Nanobody replacements against ThiS

The target is the bacterial thiamine biosynthesis protein ThiS.

Target sequence: MAHITLNGESYECSASTIEELVAEVGASAKAIALAQNTQVVHAKNWAQTPIKENDEIEILQFVGGG

Starting nanobody, numbered sequentially: EVQLVESGGGLVKPGGSLRLSCAASGFTFSLSAIAWFRQAPGKEREFVSAIFRRGVTLYVDSVKGRFTISRDNAKNSLYLQMNSLRAEDTAVYYCAAEEVVRGEFDSKTYWGQGTLVTVSS

The two are predicted to dock like this:
């Protein structure tokens, strides 16, 4: 379990990879962009990108429009 | 009340430039992620560019090197500088802001009304 910052707030993360985190927070179908420690991580690389203690992660969804 | 108001759209010839602005009010702009989207006639709205809350920028591949997103937190404004415009950039451009609600990961997204950009000879 890693202690991270997710979208500016503390989060106790049980996921090991970015792909698992996106699924854990329910954003798999909605997330359009992600940054880890000020680096964009493209969706093709989410499964191979590990999460580390104290990571700062932002997930953007921009839902709605209806 | 939350408002996002786009401006700066218009008619421009291929190869030309436009600068879009988006004025924001009614929420904490400096703490929000912000983005531009566009919708061409007959197509679904598509992502163009975003600024993450920490300042990282992202662009869709088709606009990289031609478009520049920026923000001015003192003026609560978001901008899109569009250079080397092409006919396929013709669309209604929307600004958007995303606020994360504590305790719920689903975000609240605010959308502007759009500004029309037409790139034609």
């Amino acid at each position: 379990m890693a202690h991270i910052t997710l979208n500016g707030e503390s989060y106790e993360c049980s996921a090991s990879t970015i792909e698992e985190l996106v699924a854990e927070v329910g954003a798999s179908a909605k997330a359009i962009a992600l940054a880890q420690n000020t680096q964009v991580v493209h969706a093709k690389n989410w499964a191979q990108t590990p999460i580390k203690e104290n990571d700062e992660i932002e997930i953007l969804q921009f839902v709605g429009g209806g | 009340e939350v408002q996002l108001v786009e401006s700066g759209g218009g008619l421009v010839k291929p190869g030309g430039s436009l600068r879009l602005s988006c004025a924001a009010s009614g929420f904490t702009f400096s703490l929000s992620a912000i983005a531009w989207f566009r919708q061409a006639p007959g197509k679904e709205r598509e992502f163009v560019s975003a600024i993450f809350r920490r300042g990282v920028t992202l662009y869709v591949d088709s606009v990289k090197g031609r478009f520049t997103i920026s923000r001015d937190n003192a003026k609560n404004s978001l901008y899109l500088q569009m250079n080397s415009l092409r006919a396929e950039d013709t669309a209604v451009y929307y600004c958007a802001a995303e606020e994360v609600v504590r305790g719920e990961f689903d975000s609240k997204t605010y959308w502007g009304q759009g500004t029309l950009v037409t790139v034609s000879s």

All structures and binding effects here are computed predictions that only experiments could confirm.

1. Problem: Binder Val56 rests on target Thr38, and binder Leu58 on target Val40. What do V56T and L58Y do to the starting design? Solution: The modelled interaction gets stronger, making this variant the best design so far. Thr56 adds a hydrogen bond to the target Thr38 backbone, and Tyr58 spans target Ala33, Val40 and His42. The added hydroxyl and broader ring may both help.

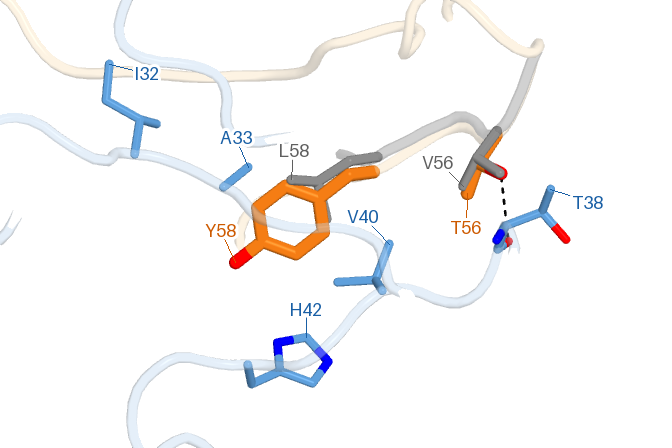
L58Y and V56T beside target Ala33, Thr38, Val40 and His42, with old side chains gray, new ones orange and target residues blue. Throughout, dashed lines are the polar contacts of just the one model drawn; the text follows the consensus of the predictions, so the two can differ.

2. Problem: Binder Thr56 bonds to target Thr38, Tyr58 covers the target's Val40 patch, and Ala96 touches target Phe62. How do T56D, Y58F and A96V compare with the best design so far? Solution: They are predicted to weaken binding greatly. All three positions keep their packing, but Asp56 loses the backbone hydrogen bond, one plausible cause.

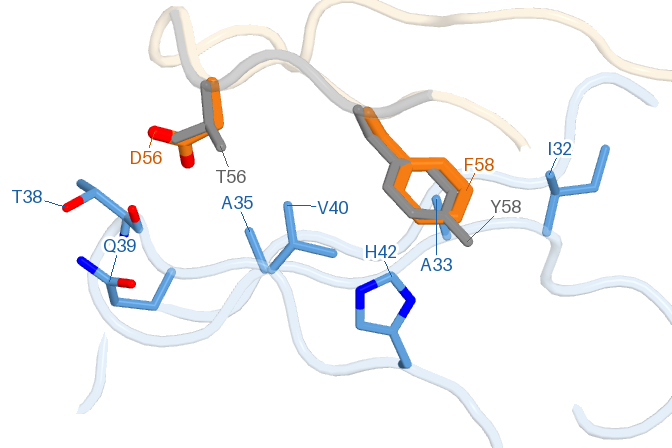
Y58F and T56D near target Ala33, Thr38, Val40 and His42.

3. Problem: Y58Q replaces the ring on target Ala33, Val40 and His42, and E98V replaces a glutamate bonded to the backbone of target Gln61 and Phe62. What follows? Solution: The predicted effect is strongly negative. Gln58 misses target His42, and the nonpolar Val98 side chain cannot form hydrogen bonds. Either loss could matter.

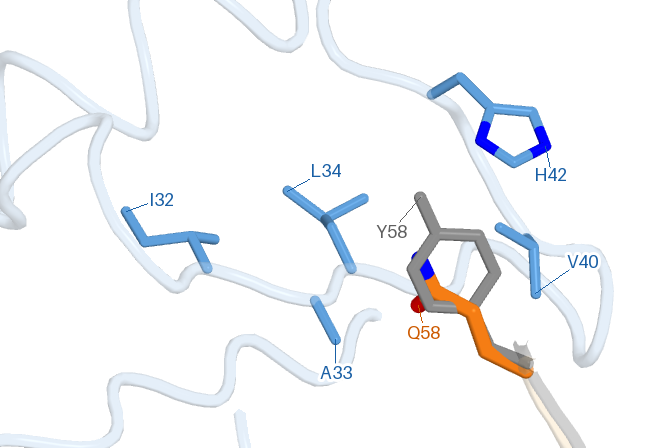
Y58Q beside target Ala33, Val40 and His42.

4. Problem: Y58L removes the same ring, while V101I and E104S change residues that only graze target Glu9. Does binding change? Solution: Predicted binding stays about level, and the variant is not kept. Leu58 packs against target Val40 alone, and the other two remain peripheral. The contacts do not explain why the smaller footprint is tolerated.

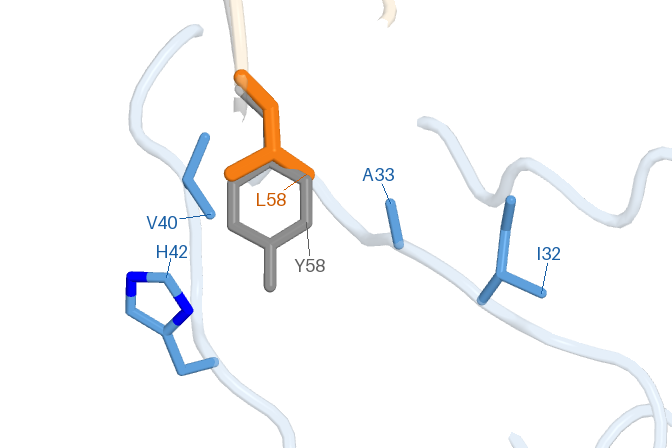
Y58L facing target Ala33, Val40 and His42.

5. Problem: Binder Arg54 forms a salt bridge with target Glu56, Thr57 brushes target Val40, and Ala96 meets target Phe62. What comes of R54V, T57L and A96E? Solution: The modelled interaction gets much weaker. The salt bridge disappears, and Glu96 scarcely reaches target Phe62. A charge probably suits this aromatic neighbor poorly, though its effect is not isolated.

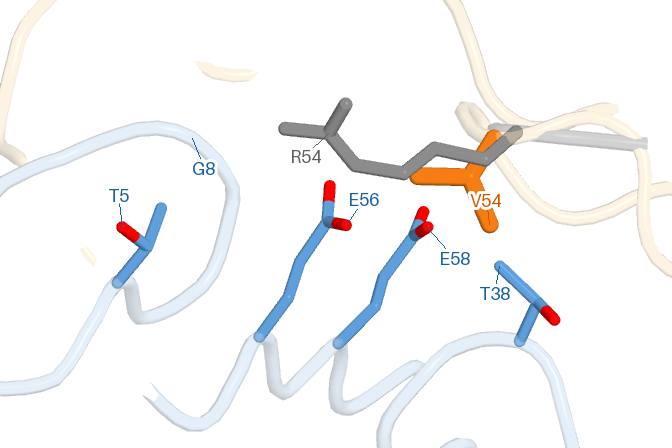
R54V near target Thr38, Glu56 and Glu58.

6. Problem: Binder Arg54 pairs with target Glu56, Phe105 lies on a patch including target Leu6, Val25 and Ile59, and Ser107 has no lasting partner. What do R54L, F105M and S107L do? Solution: They are predicted to boost binding and are carried forward. Leu54 lies along target Thr38, Glu56 and Glu58, Met105 keeps those three hydrophobic partners, and Leu107 reaches target Gln61. Binder Glu104 also gains contacts around target Asn7. The added packing may outweigh the lost salt bridge.

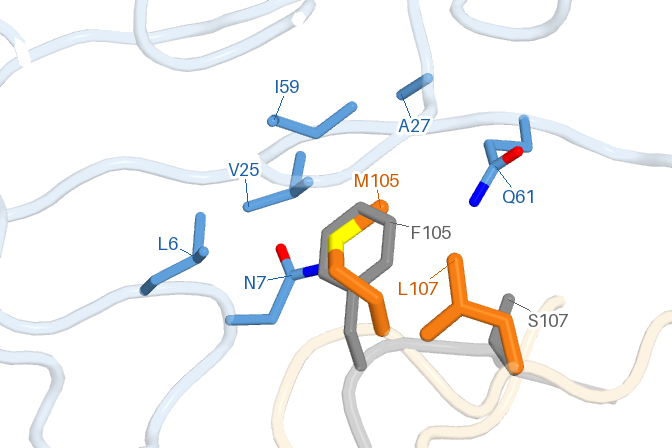
F105M and S107L with target Leu6, Val25, Ile59 and Gln61.

7. Problem: Binder Leu54 has a backbone hydrogen bond to target Glu58, and Val100 skims target Asn7. How do L54F and V100Q fare? Solution: The predicted effect is negative. Phe54 adds target Ala35 and Gln100 meets target Asn7 and Glu9, but binder positions 54 and 104 lose backbone hydrogen bonds, perhaps costing more than the packing gains.

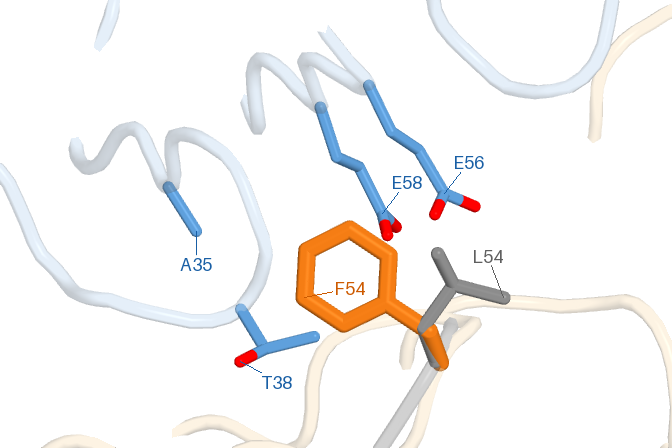
L54F among target Ala35, Thr38, Glu56 and Glu58.

8. Problem: Binder Gly103 grazes target Glu9, Glu104 bonds through its backbone to target Asn7, and Thr109 bonds to the target Val63 backbone. What about G103N, E104F and T109Y? Solution: This variant is predicted to diminish binding sharply. Both new rings find hydrophobic partners, but both hydrogen bonds vanish, suggesting that bulk is a poor substitute for them.

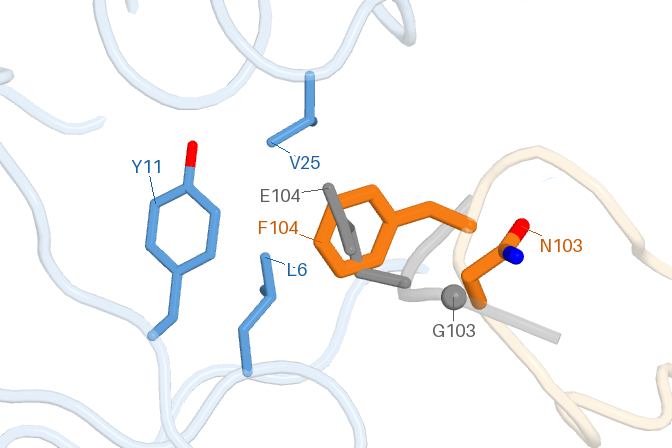
E104F and G103N near target Leu6, Tyr11 and Val25, with the old binder overlaid on the new pose.

9. Problem: Binder Leu54 contacts target Thr38, Glu56 and Glu58, while Glu104 contacts target Leu6, Asn7, Glu9 and Tyr11. What results from L54R and E104P? Solution: The modelled interaction is essentially unchanged, so the best design so far stands. Arg54 trades target Thr38 for a salt bridge to target Glu56, and Pro104 preserves the backbone bond to target Asn7. Gains and losses may balance.

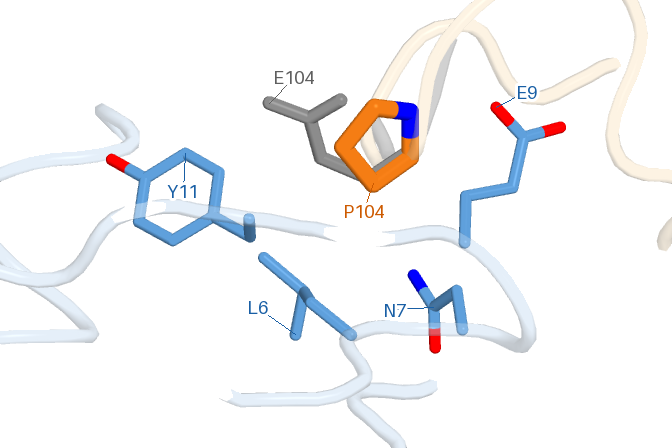
E104P beside target Leu6, Asn7, Glu9 and Tyr11.

10. Problem: Binder Phe52 covers target Ala33, Leu34, Ala35, Glu58 and Leu60, flanked by Leu54 on target Thr38 and Tyr58 on target Val40. What do F52L, L54K and Y58T do? Solution: They are predicted to weaken binding severely. Leu52 loses target Ala33 and Leu34, and Thr58 makes little contact. A salt bridge from Lys54 to target Glu56 apparently cannot offset losing two rings.

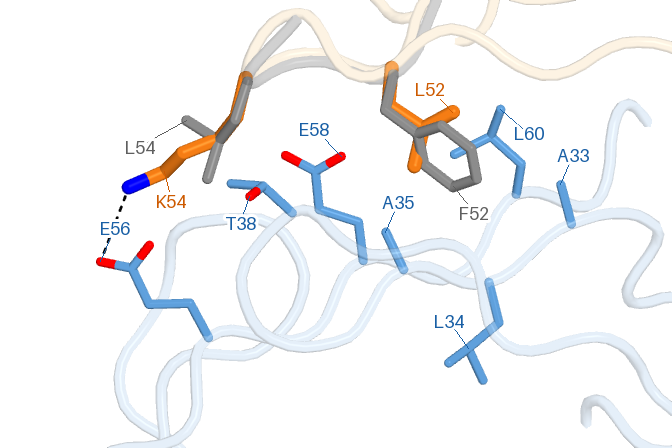
F52L and L54K over target Ala33, Ala35, Glu56, Glu58 and Leu60.

11. Problem: Binder Arg53 and Leu54 make backbone bonds to target Glu58, and Met105 touches target Leu6, Val25 and Ile59. How do R53L, L54K and M105I perform? Solution: The modelled interaction gets weaker. Those bonds survive, but Ile105 retains only target Val25, and binder Glu104 loses its bond to target Asn7. Branched isoleucine may fit this patch less well than flexible methionine.

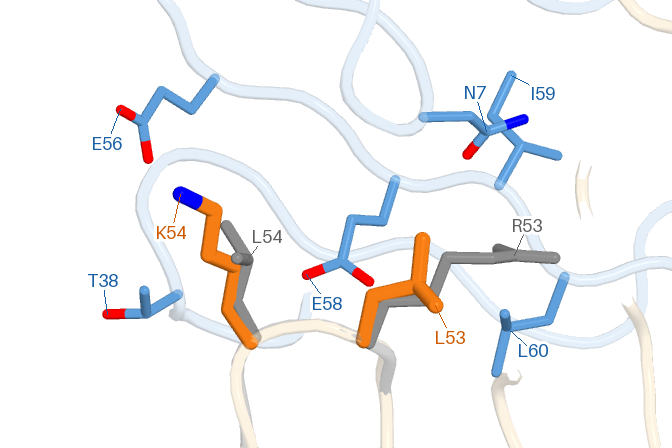
L54K and R53L near target Asn7, Glu56 and Glu58.

12. Problem: L54H, Y58M and E104D replace residues whose partners include target Glu56, His42 and Asn7, respectively. What is the effect? Solution: The replacements are predicted to diminish binding. All three of those contacts go, and Asp104 merely brushes target Glu9, so the cost may be shared.

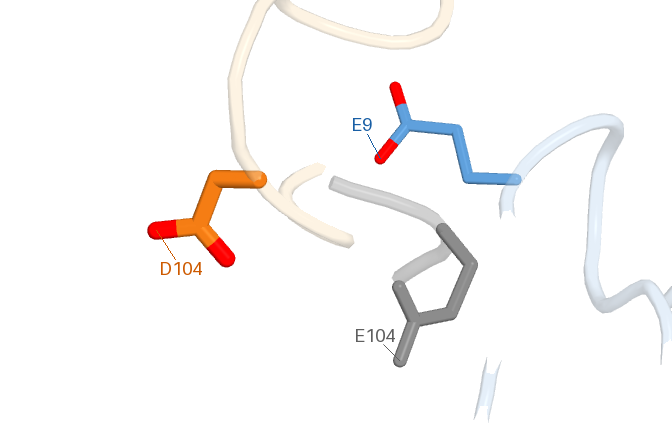
E104D beside target Glu9, with the old binder overlaid on the new pose.

13. Problem: Binder Thr56 bonds to target Thr38, Tyr58 covers target Val40, and Leu107 leans on target Gln61. What happens with T56V, Y58L and L107S? Solution: The predicted effect is large and negative. Ser107 hydrogen-bonds to target Gln61, but Val56 loses its bond, Leu58 hardly engages, and binder Glu104 sheds contacts. These losses probably add up.

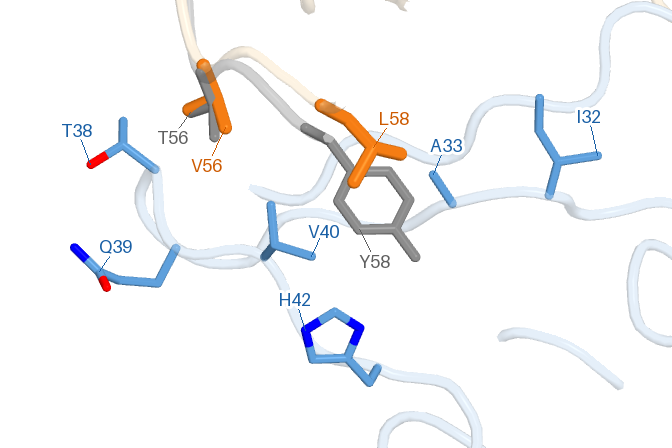
Y58L and T56V against target Ala33, Thr38, Val40 and His42.

14. Problem: Binder Ile34 skims target Phe62, while Thr56 and Glu104 bond to target Thr38 and Asn7, respectively. What do I34W, T56D and E104L bring? Solution: The modelled interaction becomes far weaker. Asp56 bonds to the target Gln39 backbone instead, and Leu104 packs without its hydrogen bond. Trp34 gains no contact, and its bulk might disturb the nanobody core.

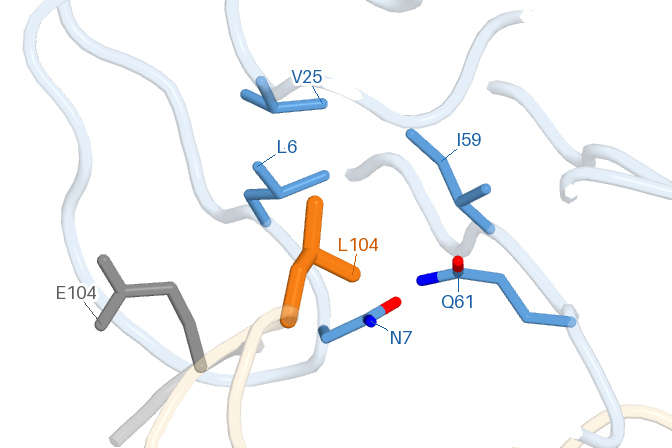
E104L near target Leu6, Asn7 and Val25, with the old binder overlaid on the new pose.

15. Problem: Binder Phe52 and Tyr58 cover adjoining patches that share target Ala33. How do the different rings of F52H and Y58W fare? Solution: The predicted effect is strongly negative. No reliable bound arrangement emerges, so new contacts cannot be assigned. Histidine could be too polar, or tryptophan too large.

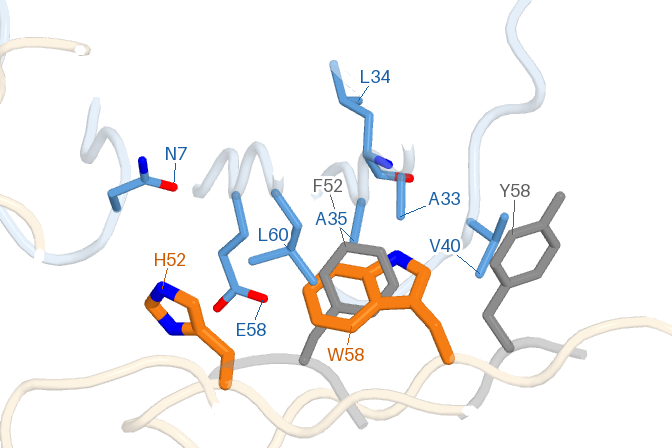
Y58W and F52H with target Ala33, Ala35, Val40 and Leu60.

16. Problem: Binder Thr56 bonds to the target backbone at Thr38, Glu98 at target Gln61 and Phe62, and Thr109 at target Val63. What follows T56S, E98Q and T109W? Solution: They are predicted to diminish binding greatly. The binder shifts, and although Ser56 keeps its bond, Gln98 and Trp109 bond only to target Gln61. Binder Ala35 and Ala96 leave target Phe62, suggesting a disrupted fit around that ring.

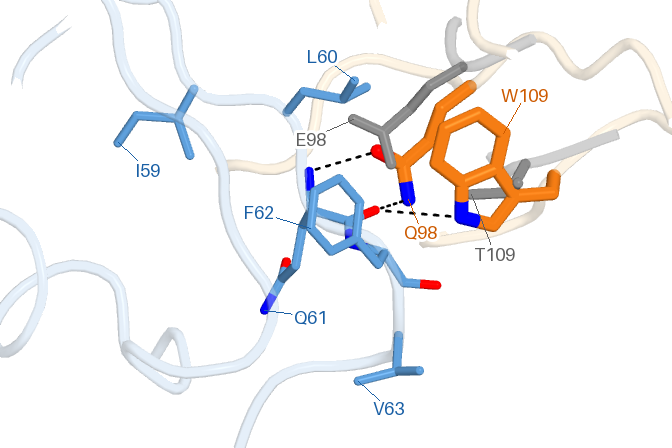
E98Q and T109W along target Leu60, Gln61, Phe62 and Val63.

17. Problem: Binder Ile34 hardly meets target Phe62, whereas Tyr58 spans target Ala33, Val40 and His42. What do I34M and Y58L do? Solution: The pair is predicted to weaken binding. Met34 adds no contact, and Leu58 holds only target Val40. Lost coverage is a plausible cause, but variant 4 tolerates Y58L, so Met34 or the surrounding sequence may matter.

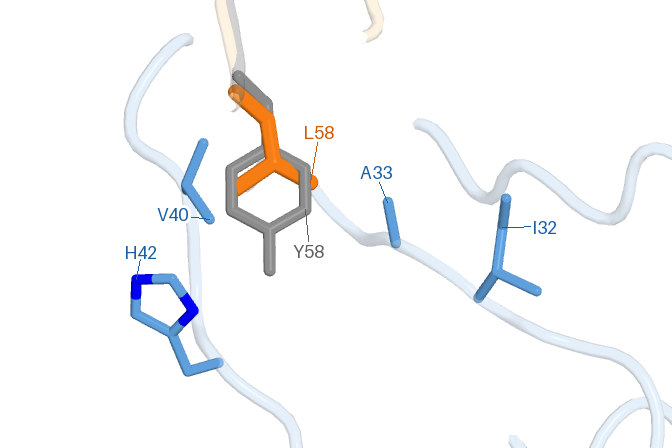
Y58L next to target Ala33, Val40 and His42.

18. Problem: Binder Arg102 and Lys108 lack stable target contacts, while Glu104 touches target Leu6, Asn7, Glu9 and Tyr11. What comes of R102G, E104P and K108E? Solution: They are predicted to strengthen binding and are kept. Pro104 retains all those partners but target Tyr11, Gly102 grazes target Glu9, and Glu108 stays unengaged. The contacts do not explain the gain. Proline may steady the loop, though variant 9 includes it without a net benefit.

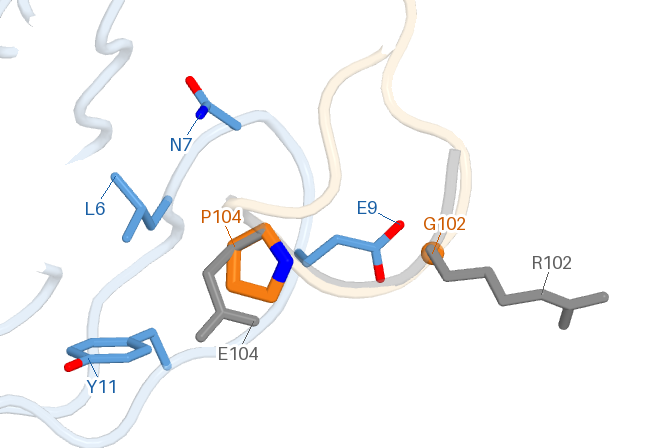
E104P and R102G beside target Leu6, Asn7, Glu9 and Tyr11.

Variant 18 is the best overall, with far stronger predicted binding than the start and a confidently modelled interface. It carries R54L, V56T, L58Y, R102G, E104P, F105M, S107L and K108E.

Final sequence: EVQLVESGGGLVKPGGSLRLSCAASGFTFSLSAIAWFRQAPGKEREFVSAIFRLGTTYYVDSVKGRFTISRDNAKNSLYLQMNSLRAEDTAVYYCAAEEVVGGPMDLETYWGQGTLVTVSS

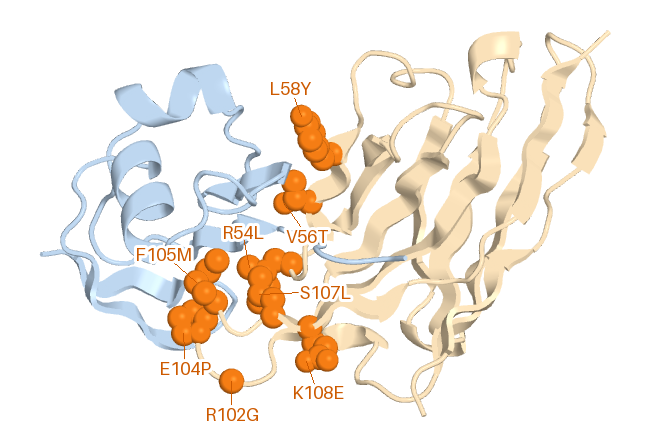
The final complex, with the target pale blue, the binder pale orange and side chains that differ from the start as orange spheres.

Against ThiS, the predictions favor binder Phe52 and Tyr58 as aromatic cover around target Ala33 and Val40, with Thr56 offering a hydroxyl to the target Thr38 backbone. Binder positions 53 and 54 bond through their backbones to target Glu58, and leucine or arginine appears acceptable at 54. Target Phe62 is best surrounded by the binder's small Ala33, Ala35 and Ala96 and aromatic Phe37 and Trp111, while binder Glu98 and Thr109 hold the nearby target backbone.

The predictions also favor binder Met105 on target Leu6, Val25 and Ile59, Leu107 on target Gln61, and a proline or glutamate at 104 that preserves the backbone bond to target Asn7. Since replacements come in groups, individual effects remain inferences, but the results argue against aspartate at binder position 56, larger residues at 96 or 109, replacing binder Phe52 or Glu98, and trading backbone hydrogen bonds for bulk.